# Tuning a minibinder against a polymerase beta nucleotidyltransferase domain

Our target is the polymerase beta nucleotidyltransferase domain-containing protein from Desulfobacteraceae bacterium IS3.

Target sequence: MEKNRISFLSIEYERKYLDMIRCMTLRIFQGHDCTIFLFGSRAEGKFQRGSDYDIGVSGLDEPTFFRLKARLSDEVEESLIPYKADVVNFDKVSEDFKNIALRNTVLWKRN

Starting binder: SPAAQGARELLSLLMLLVEDNPDEESLEAYLDQARREREDFGLSEAEVEVVVAEMREIFEAAQ

Backbone model:
């Protein structure tokens, strides 16, 4: 019988931090024609201690994407949110990656 | 900012410590220690209290 570690964040607090990062993302990307969605373990509801946020973006040119990604990273680092945002340009990933990642997503912004 | 980075580091440390000893007496002891050591994290007295308040809310929500 293996001992599992106790989760240190309640579902309420996980939802609070997720909502904070969603709001930051939407504000920073506001005014751009792009699609934004959550994917990965948090979109599936299967996350463990320390899971980062996997945020997918499509429809931006690469310089704009990198600029907005950097601004989001800076804001997350200035907050008390204890996890990182991993922002992925879905216009630049392989089809195999898309096939796996897009199985479970939560849409945040439609172009 | 250095203070924001210190606050995140301190909060992460507190979450680790409380996870290992998740009772209210231990929480209060860890919070008192955080206040005494705030300068190691580059935090003013007001700034460490922001971290303390957040840790208390996390603890209460987990009960």
């Amino acid at each position: 019988m293996e001992k599992n570690r106790i989760s240190f964040l309640s579902i309420e607090y996980e939802r609070k931090y997720l909502d904070m990062i969603r709001c930051m993302t939407l504000r920073i990307f506001q005014g751009h024609d792009c699609t934004i969605f959550l994917f990965g373990s948090r979109a599936e509801g299967k996350f463990q201690r320390g899971s980062d946020y996997d945020i997918g973006v499509s429809g931006l040119d690469e310089p704009t994407f990198f600029r907005l990604k950097a601004r989001l990273s800076d804001e997350v680092e200035e907050s008390l949110i204890p996890y990182k945002a991993d922002v992925v340009n879905f216009d630049k990933v392989s089809e195999d990656f898309k096939n796996i990642a897009l199985r479970n997503t939560v849409l945040w912004k439609r172009n | 900012s250095p203070a924001a980075q210190g606050a995140r580091e301190l909060l992460s440390l507190l979450m680790l410590l409380v996870e290992d000893n998740p009772d209210e007496e231990s929480l209060e002891a860890y919070l008192d220690q955080a206040r005494r050591e705030r300068e190691d994290f580059g935090l003013s007295e007001a700034e460490v209290e922001v971290v303390v308040a957040e840790m208390r809310e996390i603890f209460e929500a987990a009960q």

Every structure and effect I describe is a computed prediction, and real binding may differ.

## 1. Ala4Arg

Predicted affinity for the Ala4Arg mutant goes down. This swap puts a long, charged side chain near the start of the binder's first helix. Neither the starting design nor the mutant can be placed reliably on the target, so we have no contacts to explain the drop. The starting design remains our baseline.

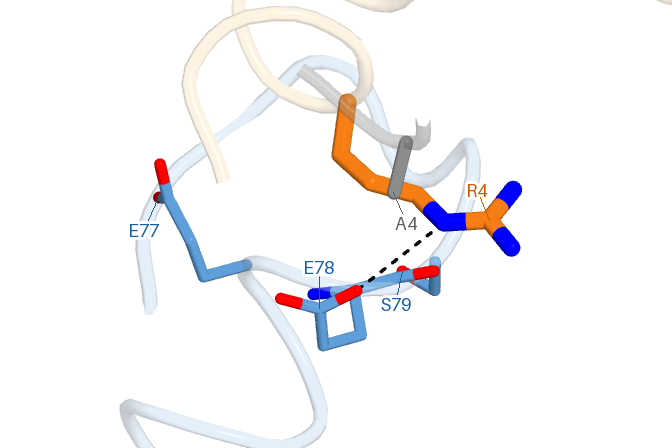
Ala4Arg near target Glu77, Glu78 and Ser79, with the old side chain gray, the new one orange and target residues blue. Only one of the repeated predictions is pictured each time, with dashes for its possible hydrogen bonds; the discussion ignores those that don't recur across predictions.

## 2. Met15Val + Gln33Arg

My guess, going by the prediction, is that Met15Val + Gln33Arg greatly strengthens binding. We now have a defined complex. Val15, in helix 1, rests against the target's Leu9 and Tyr13, while Arg33, in helix 2, makes no lasting contact. A compact hydrophobic residue plausibly suits that greasy patch, though we cannot separate the two swaps. This pair becomes the baseline.

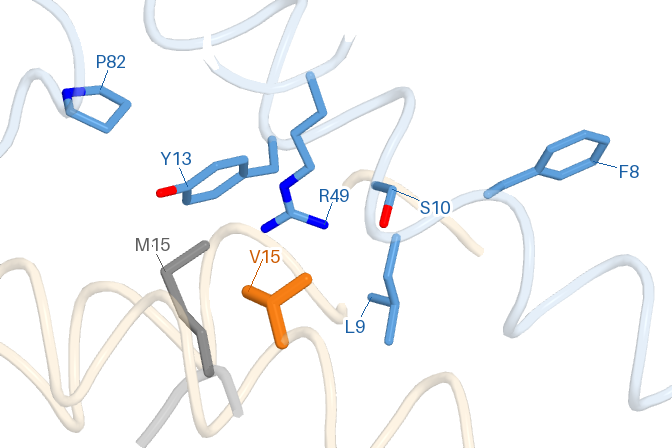
Met15Val beside target Leu9, Ser10 and Tyr13.

## 3. Arg8Lys

A note on Arg8Lys: it improves predicted affinity for the target. The arginine, in helix 1, forms a salt bridge with target Glu77 and hydrogen bonds to the backbone of Glu77 and Ser79. Lysine gives up Glu77 and bonds to the backbone of Val76, Ser79 and Ile81, still leaning on Leu80.

Here a target helix ends in a loop, and I suspect lysine's compact charged tip fits better among the exposed carbonyls. Elsewhere, binder Glu19 gains a salt bridge with target Arg49, and binder Gln63 loses its hydrogen bond to target Arg5. We keep Lys8.

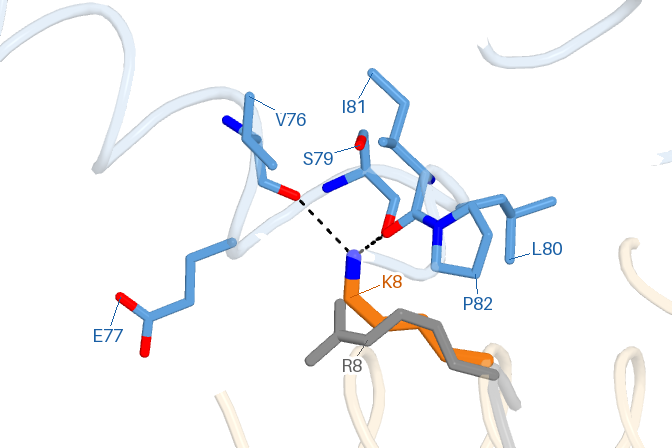
Arg8Lys among target Val76, Glu77, Ser79, Leu80 and Ile81.

## 4. Ser12Ala + Leu16Glu

Predicted affinity rises with Ser12Ala + Leu16Glu, both in helix 1. Ser12 only grazes the target's Tyr13 and Arg49, and alanine just brushes Tyr13. Leu16 lies against Arg49, whereas glutamate finds no regular partner.

The new contacts are elsewhere: binder Glu19 settles against target Ser10 and bonds to its backbone, and binder Pro22 meets target Ile6. Alanine may also steady the helix, but neither swap is tested alone. Both join the baseline.

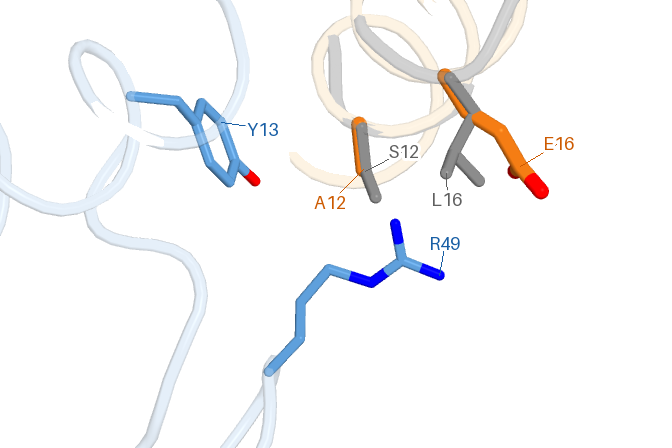
Ser12Ala + Leu16Glu with target Tyr13 and Arg49.

## 5. Pro2Ala

My reading is that Pro2Ala leaves predicted binding about unchanged. Neither residue engages the target from this spot at the tip of helix 1. Farther away, binder Glu19 loses touch with target Ser7, and binder Phe59 with target Ile6, at no apparent cost. We stay with proline.

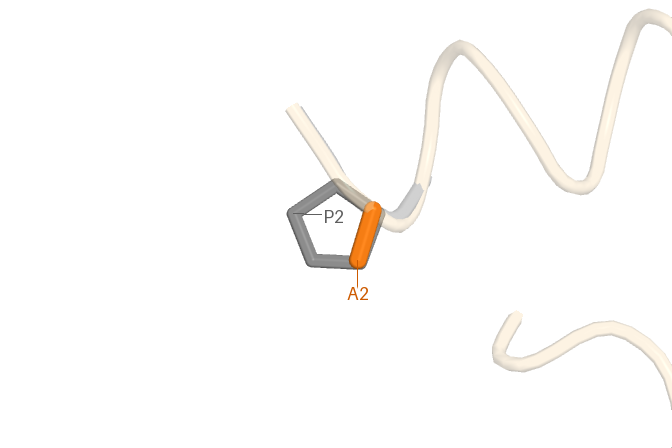
Pro2Ala, with no target residue close enough to draw.

## 6. Glu19Ala + Ser26Gly

As for Glu19Ala + Ser26Gly, it leaves predicted affinity roughly as it is. Glu19, in helix 1, lies along the target's Ile6, Ser7, Leu9 and Ser10, hydrogen bonding to Ser10's side chain and backbone. Alanine retains only Leu9, and binder Pro22 and Phe59 both let go of target Ile6.

Position 26, in helix 2, stays clear of the target. Unless glycine somehow compensates, Glu19's contacts are worth less than they appear. The baseline stands.

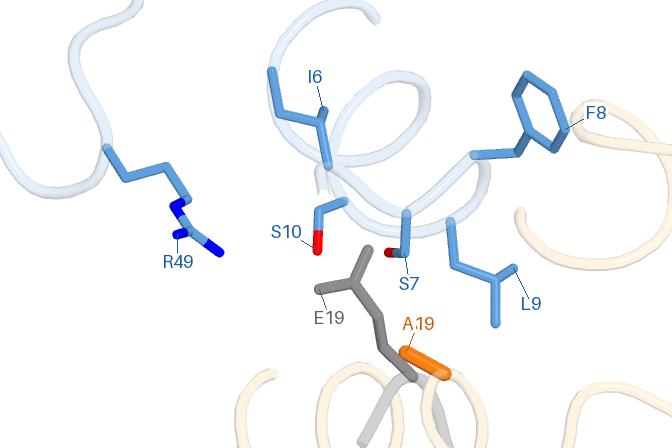
Glu19Ala alongside target Ile6, Ser7, Leu9 and Ser10.

## 7. Glu19Asn + Ala62Trp

Predicted affinity for Glu19Asn + Ala62Trp falls sharply. Asn19 touches target Ser7 and Leu9 but misses the Ser10 hydrogen bonds. In helix 3, Ala62 nestles against target Leu9 and Glu12; tryptophan trades Glu12 for Phe8. Since the previous mutant shed those same hydrogen bonds harmlessly, I suspect the bulky ring, without being able to isolate it. We keep neither swap.

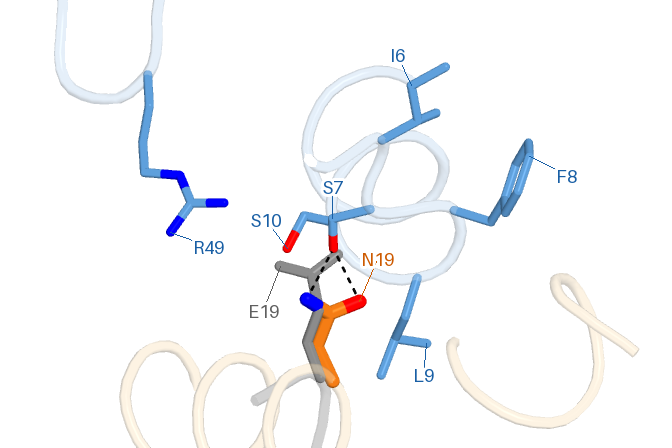
Glu19Asn near target Ser7, Leu9 and Ser10.

## 8. Glu54Asn + Phe59Val

I expect Glu54Asn + Phe59Val to weaken binding severely. Both sit in helix 3. In the baseline, Glu54 lies against the target's Lys16, Tyr17 and Leu80, with a salt bridge to Lys16 and a hydrogen bond to Tyr17. Phe59 covers target Ile6 and Leu9.

With both shortened and the charge gone, the model can no longer position the binder with confidence. Either loss could be responsible, and the baseline is unchanged.

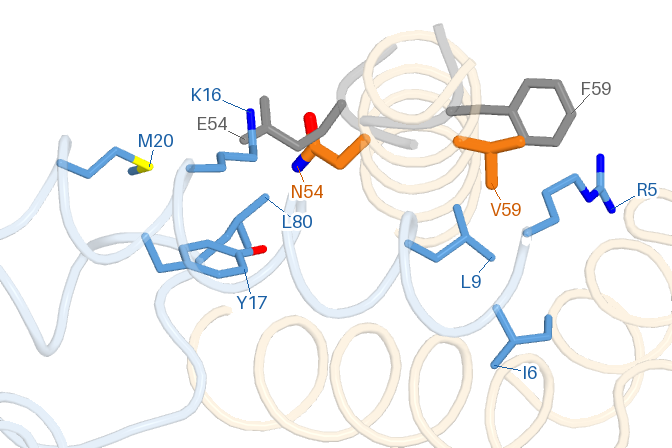
Glu54Asn + Phe59Val with target Ile6, Leu9, Lys16, Tyr17 and Leu80.

## 9. Ala12His + Ile58Val

A note on Ala12His + Ile58Val: it greatly weakens predicted affinity. His12 actually adds a hydrogen bond to target Tyr13 and a contact with Arg49, and binder Glu16 forms a salt bridge with that arginine.

But look at helix 3. Ile58 spans the target's Leu9, Glu12, Tyr13, Lys16 and Tyr17, while valine reaches only Tyr13 and Lys16. Binder Glu19, Glu54 and Phe59 also lose some packing. The polar gains seemingly cannot repay a looser center, and we discard the pair.

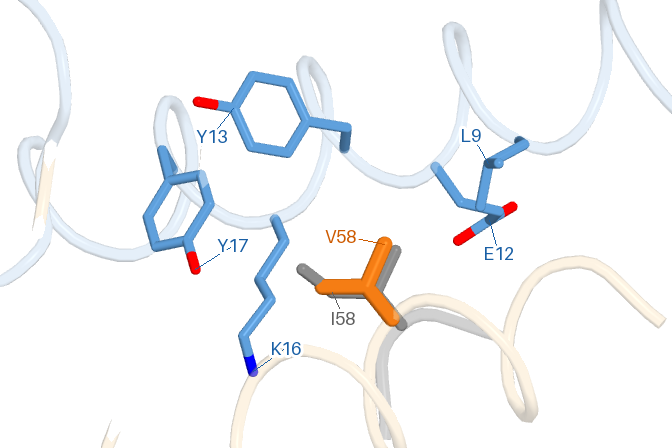
Ile58Val facing target Leu9, Glu12, Tyr13, Lys16 and Tyr17.

## 10. Leu11Ile + Ala62Phe

Predicted affinity drops steeply for Leu11Ile + Ala62Phe. Leu11, in helix 1, normally sits against the target's Tyr13 and Tyr17, and Ala62 against its Leu9 and Glu12. The mutant has no dependable docked arrangement. Isoleucine's branch close to the backbone could spoil the fit to the tyrosines, or a ring at 62 could again be too large. Neither is retained.

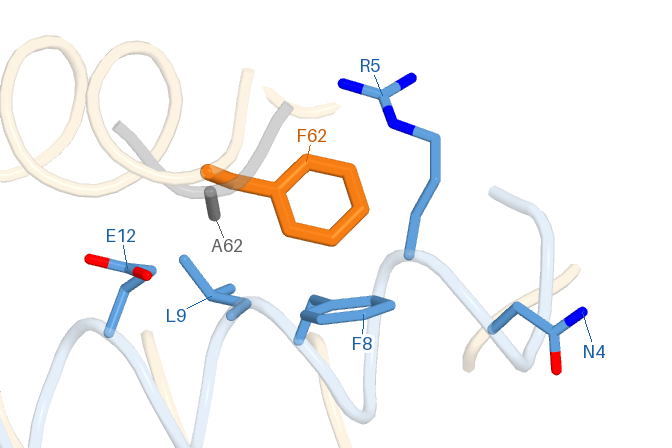
Ala62Phe near target Phe8, Leu9 and Glu12.

## 11. Glu19Tyr

My guess from the modelling is that Glu19Tyr weakens binding a great deal. Tyrosine still touches target Ile6 and Ser10, but loses Ser7, Leu9 and the hydrogen bonds. Binder Phe59 comes away from both Ile6 and Leu9, although binder Glu16 pairs with target Arg49.

Alanine was tolerated here, so the trouble is probably bulk that disturbs neighboring packing. Glu19 stays in the baseline.

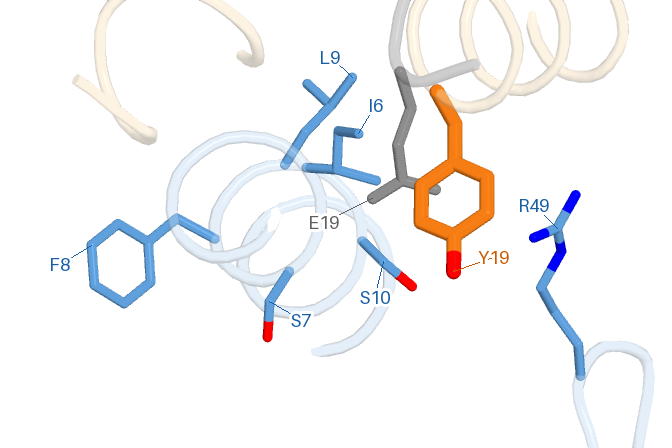
Glu19Tyr beside target Ile6, Ser7, Leu9 and Ser10.

## 12. Glu54Arg + Ile58Arg

Turning to Glu54Arg + Ile58Arg, it sharply lowers predicted affinity. Both original residues contact the target's Lys16 and Tyr17, and with the arginines the binder's placement becomes uncertain. We have put positive charges beside a lysine, removed its salt bridge partner and replaced a central hydrophobic residue. Repulsion and poor packing are both plausible causes. We leave these swaps behind.

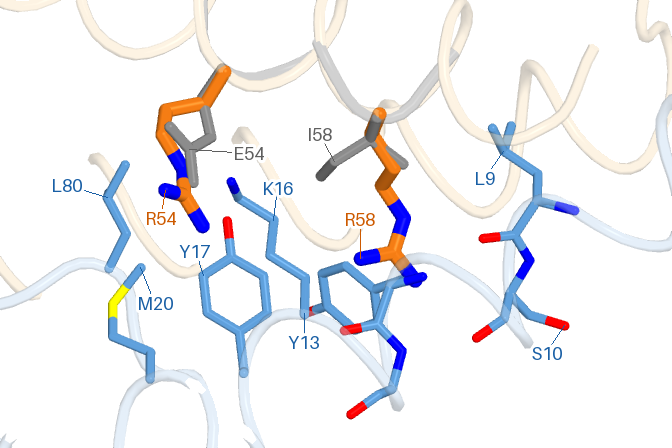
Glu54Arg + Ile58Arg laid onto the earlier design's pose, near target Tyr13, Lys16, Tyr17 and Leu80.

## 13. Asp23Glu + Phe59Ile + Ala62Gln

Predicted affinity for Asp23Glu + Phe59Ile + Ala62Gln goes far down. In the binder's loop, position 23 loses a faint contact with target Glu2. Ile59 keeps target Leu9 but loses Ile6. Gln62 touches target Phe8 and Leu9 and bonds to Arg5's backbone, giving up Glu12.

Binder Lys8 even adds contacts with target Glu77 and Ile81, so the contacts alone don't explain such a drop. Once again, though, a larger residue at 62 accompanies a poor result. The baseline holds.

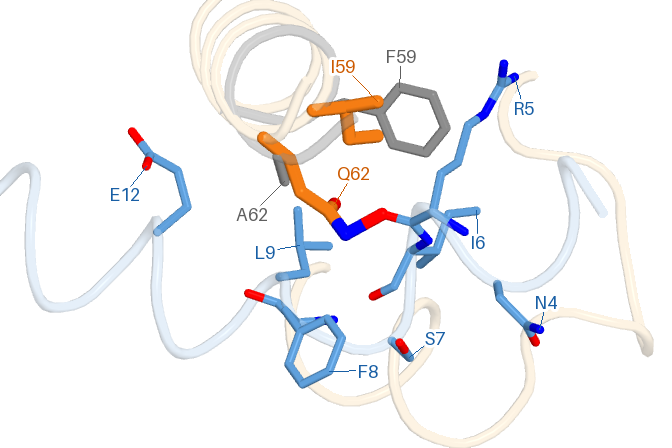
Phe59Ile + Ala62Gln with target Arg5, Ile6, Phe8, Leu9 and Glu12.

## 14. Glu19Ile

I expect Glu19Ile to weaken binding. Isoleucine keeps contact with target Ser7, Leu9 and Ser10, but loses Ile6 and cannot hydrogen bond through its side chain. Binder Pro22 also loses target Ile6, and binder Phe59 loses Ile6 and Leu9. As with tyrosine, a bulky hydrophobic residue here seems to unseat Phe59. We don't adopt it.

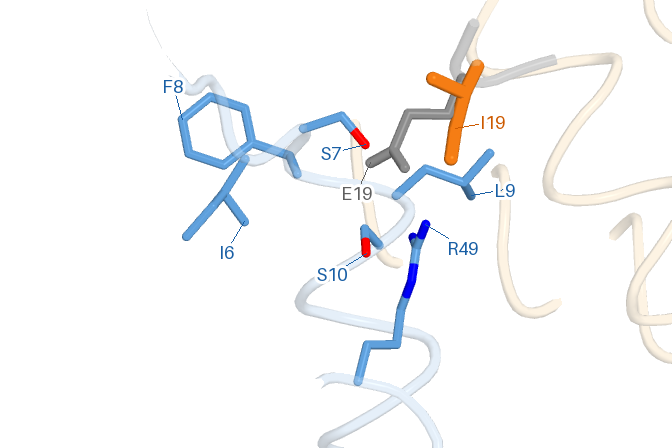
Glu19Ile next to target Ile6, Ser7, Leu9 and Ser10.

## 15. Lys8Arg + Ile58Ala

A note on Lys8Arg + Ile58Ala: it weakens predicted affinity substantially, leaving no trustworthy picture of the complex. The first swap undoes the lysine that bonds to the target backbone at Val76, Ser79 and Ile81. The second strips away most of the side chain lying between target Leu9 and Tyr17. An earlier baseline docked with Arg8, so I lean toward the gap at 58 as the larger problem. Both swaps are dropped.

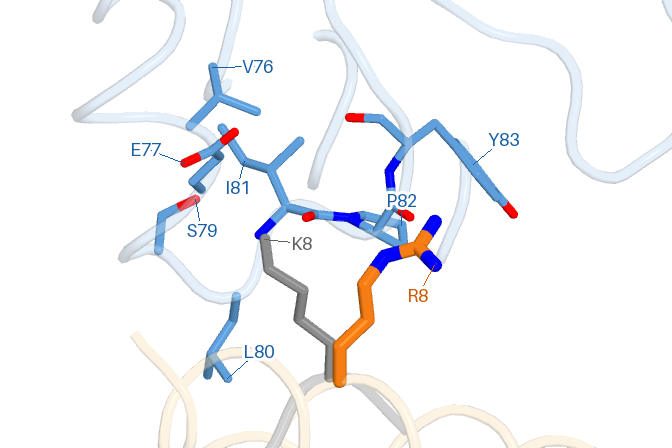
Lys8Arg laid onto the earlier design's pose, near target Val76, Ser79, Leu80 and Ile81.

## 16. Ile58Val

Predicted affinity for Ile58Val alone falls sharply. Valine again holds target Tyr13 and Lys16 while losing Leu9, Glu12 and Tyr17, and a regained hydrogen bond from binder Gln63 to target Arg5 does not rescue it.

Now we have the swap in isolation. Removing a single carbon is enough, which suggests a close fit and could account for mutant 9 without blaming histidine. Ile58 stays.

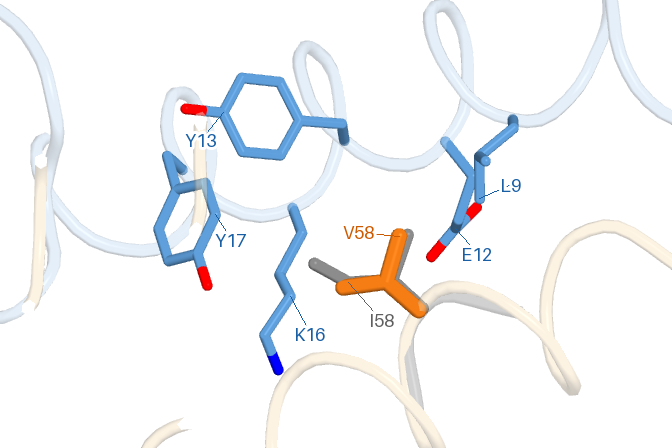
Ile58Val against target Leu9, Glu12, Tyr13, Lys16 and Tyr17.

## 17. Glu19Ala + Tyr30Glu + Ala61Asn

My reading is that Glu19Ala + Tyr30Glu + Ala61Asn strengthens predicted binding. Ala19 only skims target Ser7 and Leu9, and binder Pro22 and Phe59 again release target Ile6. Position 30, in helix 2, has no persistent contact before or after. In helix 3, Asn61 keeps alanine's contact with target Glu12 and adds a hydrogen bond to it.

That bond is an attractive explanation, since the earlier Glu19Ala mutant was neutral, but Tyr30Glu could contribute indirectly. All three swaps enter the baseline.

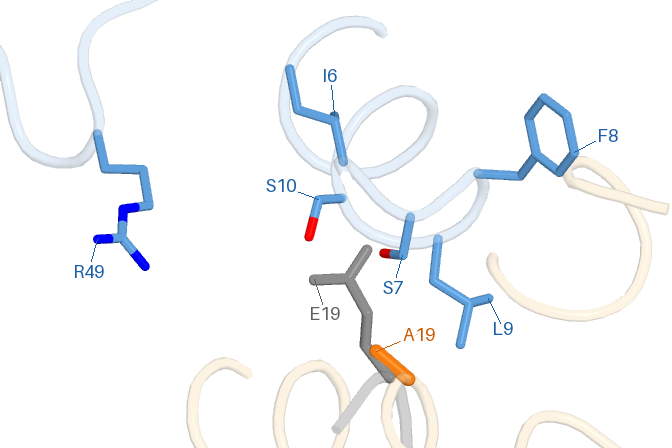
Glu19Ala near target Ser7, Leu9 and Ser10.

## 18. Glu54Gln

As for Glu54Gln, it lowers predicted affinity. Glutamine hydrogen bonds to the target's Lys16 and Tyr17 and still touches Leu80, but the salt bridge and close packing against Lys16 and Tyr17 are gone. Binder Met55 also loses target Leu9, while binder Ile58 regains target Tyr13. The two side chains are nearly the same shape, so I infer that the negative charge matters. We keep Glu54.

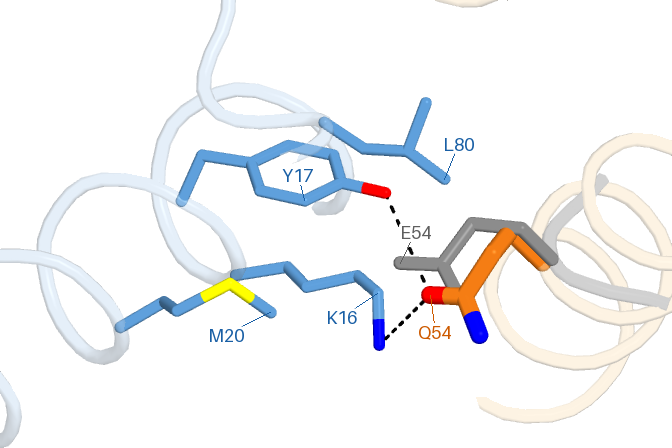
Glu54Gln with target Lys16, Tyr17 and Leu80.

## What the target wants

Our best design is mutant 17, which has a confidently modelled interface and is predicted to bind far better than the start. It carries Arg8Lys + Ser12Ala + Met15Val + Leu16Glu + Glu19Ala + Tyr30Glu + Gln33Arg + Ala61Asn.

Final binder: SPAAQGAKELLALLVELVADNPDEESLEAELDRARREREDFGLSEAEVEVVVAEMREIFENAQ

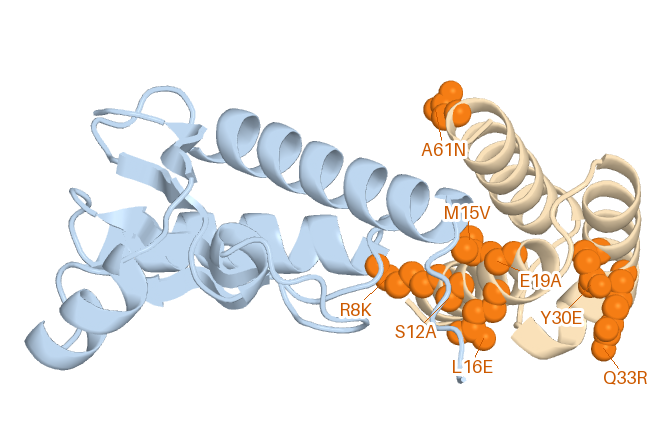
The whole final complex, with the target pale blue, the binder pale orange and side chains that differ from the start as orange spheres.

The predictions favor a snug hydrophobic center, built from binder helices 1 and 3, over the target's Leu9, Tyr13 and Tyr17. Binder Leu11 covers the tyrosines, Val15 bridges Leu9 and Tyr13, and Val18, Met55 and Phe59 gather around Leu9. Position 58, lying against target Glu12 and Lys16 in the final design, needs isoleucine's full reach.

Around that center, they favor well-matched polar groups. Binder Lys8 bonds to the target backbone at Val76, Ser79 and Ile81. Acidic Glu54 and Glu57 pair with target Lys16, Asn61 bonds to target Glu12, and Ser1 and Ala4 meet target Glu78.

They argue against shortening the binder's Ile58, removing the charge at 54, or putting bulky hydrophobic residues at 19, where alanine suffices. More tentatively, because those swaps always came with others, they favor keeping Leu11 and Phe59, leaving position 62 small, and keeping positive charge away from the target's Lys16.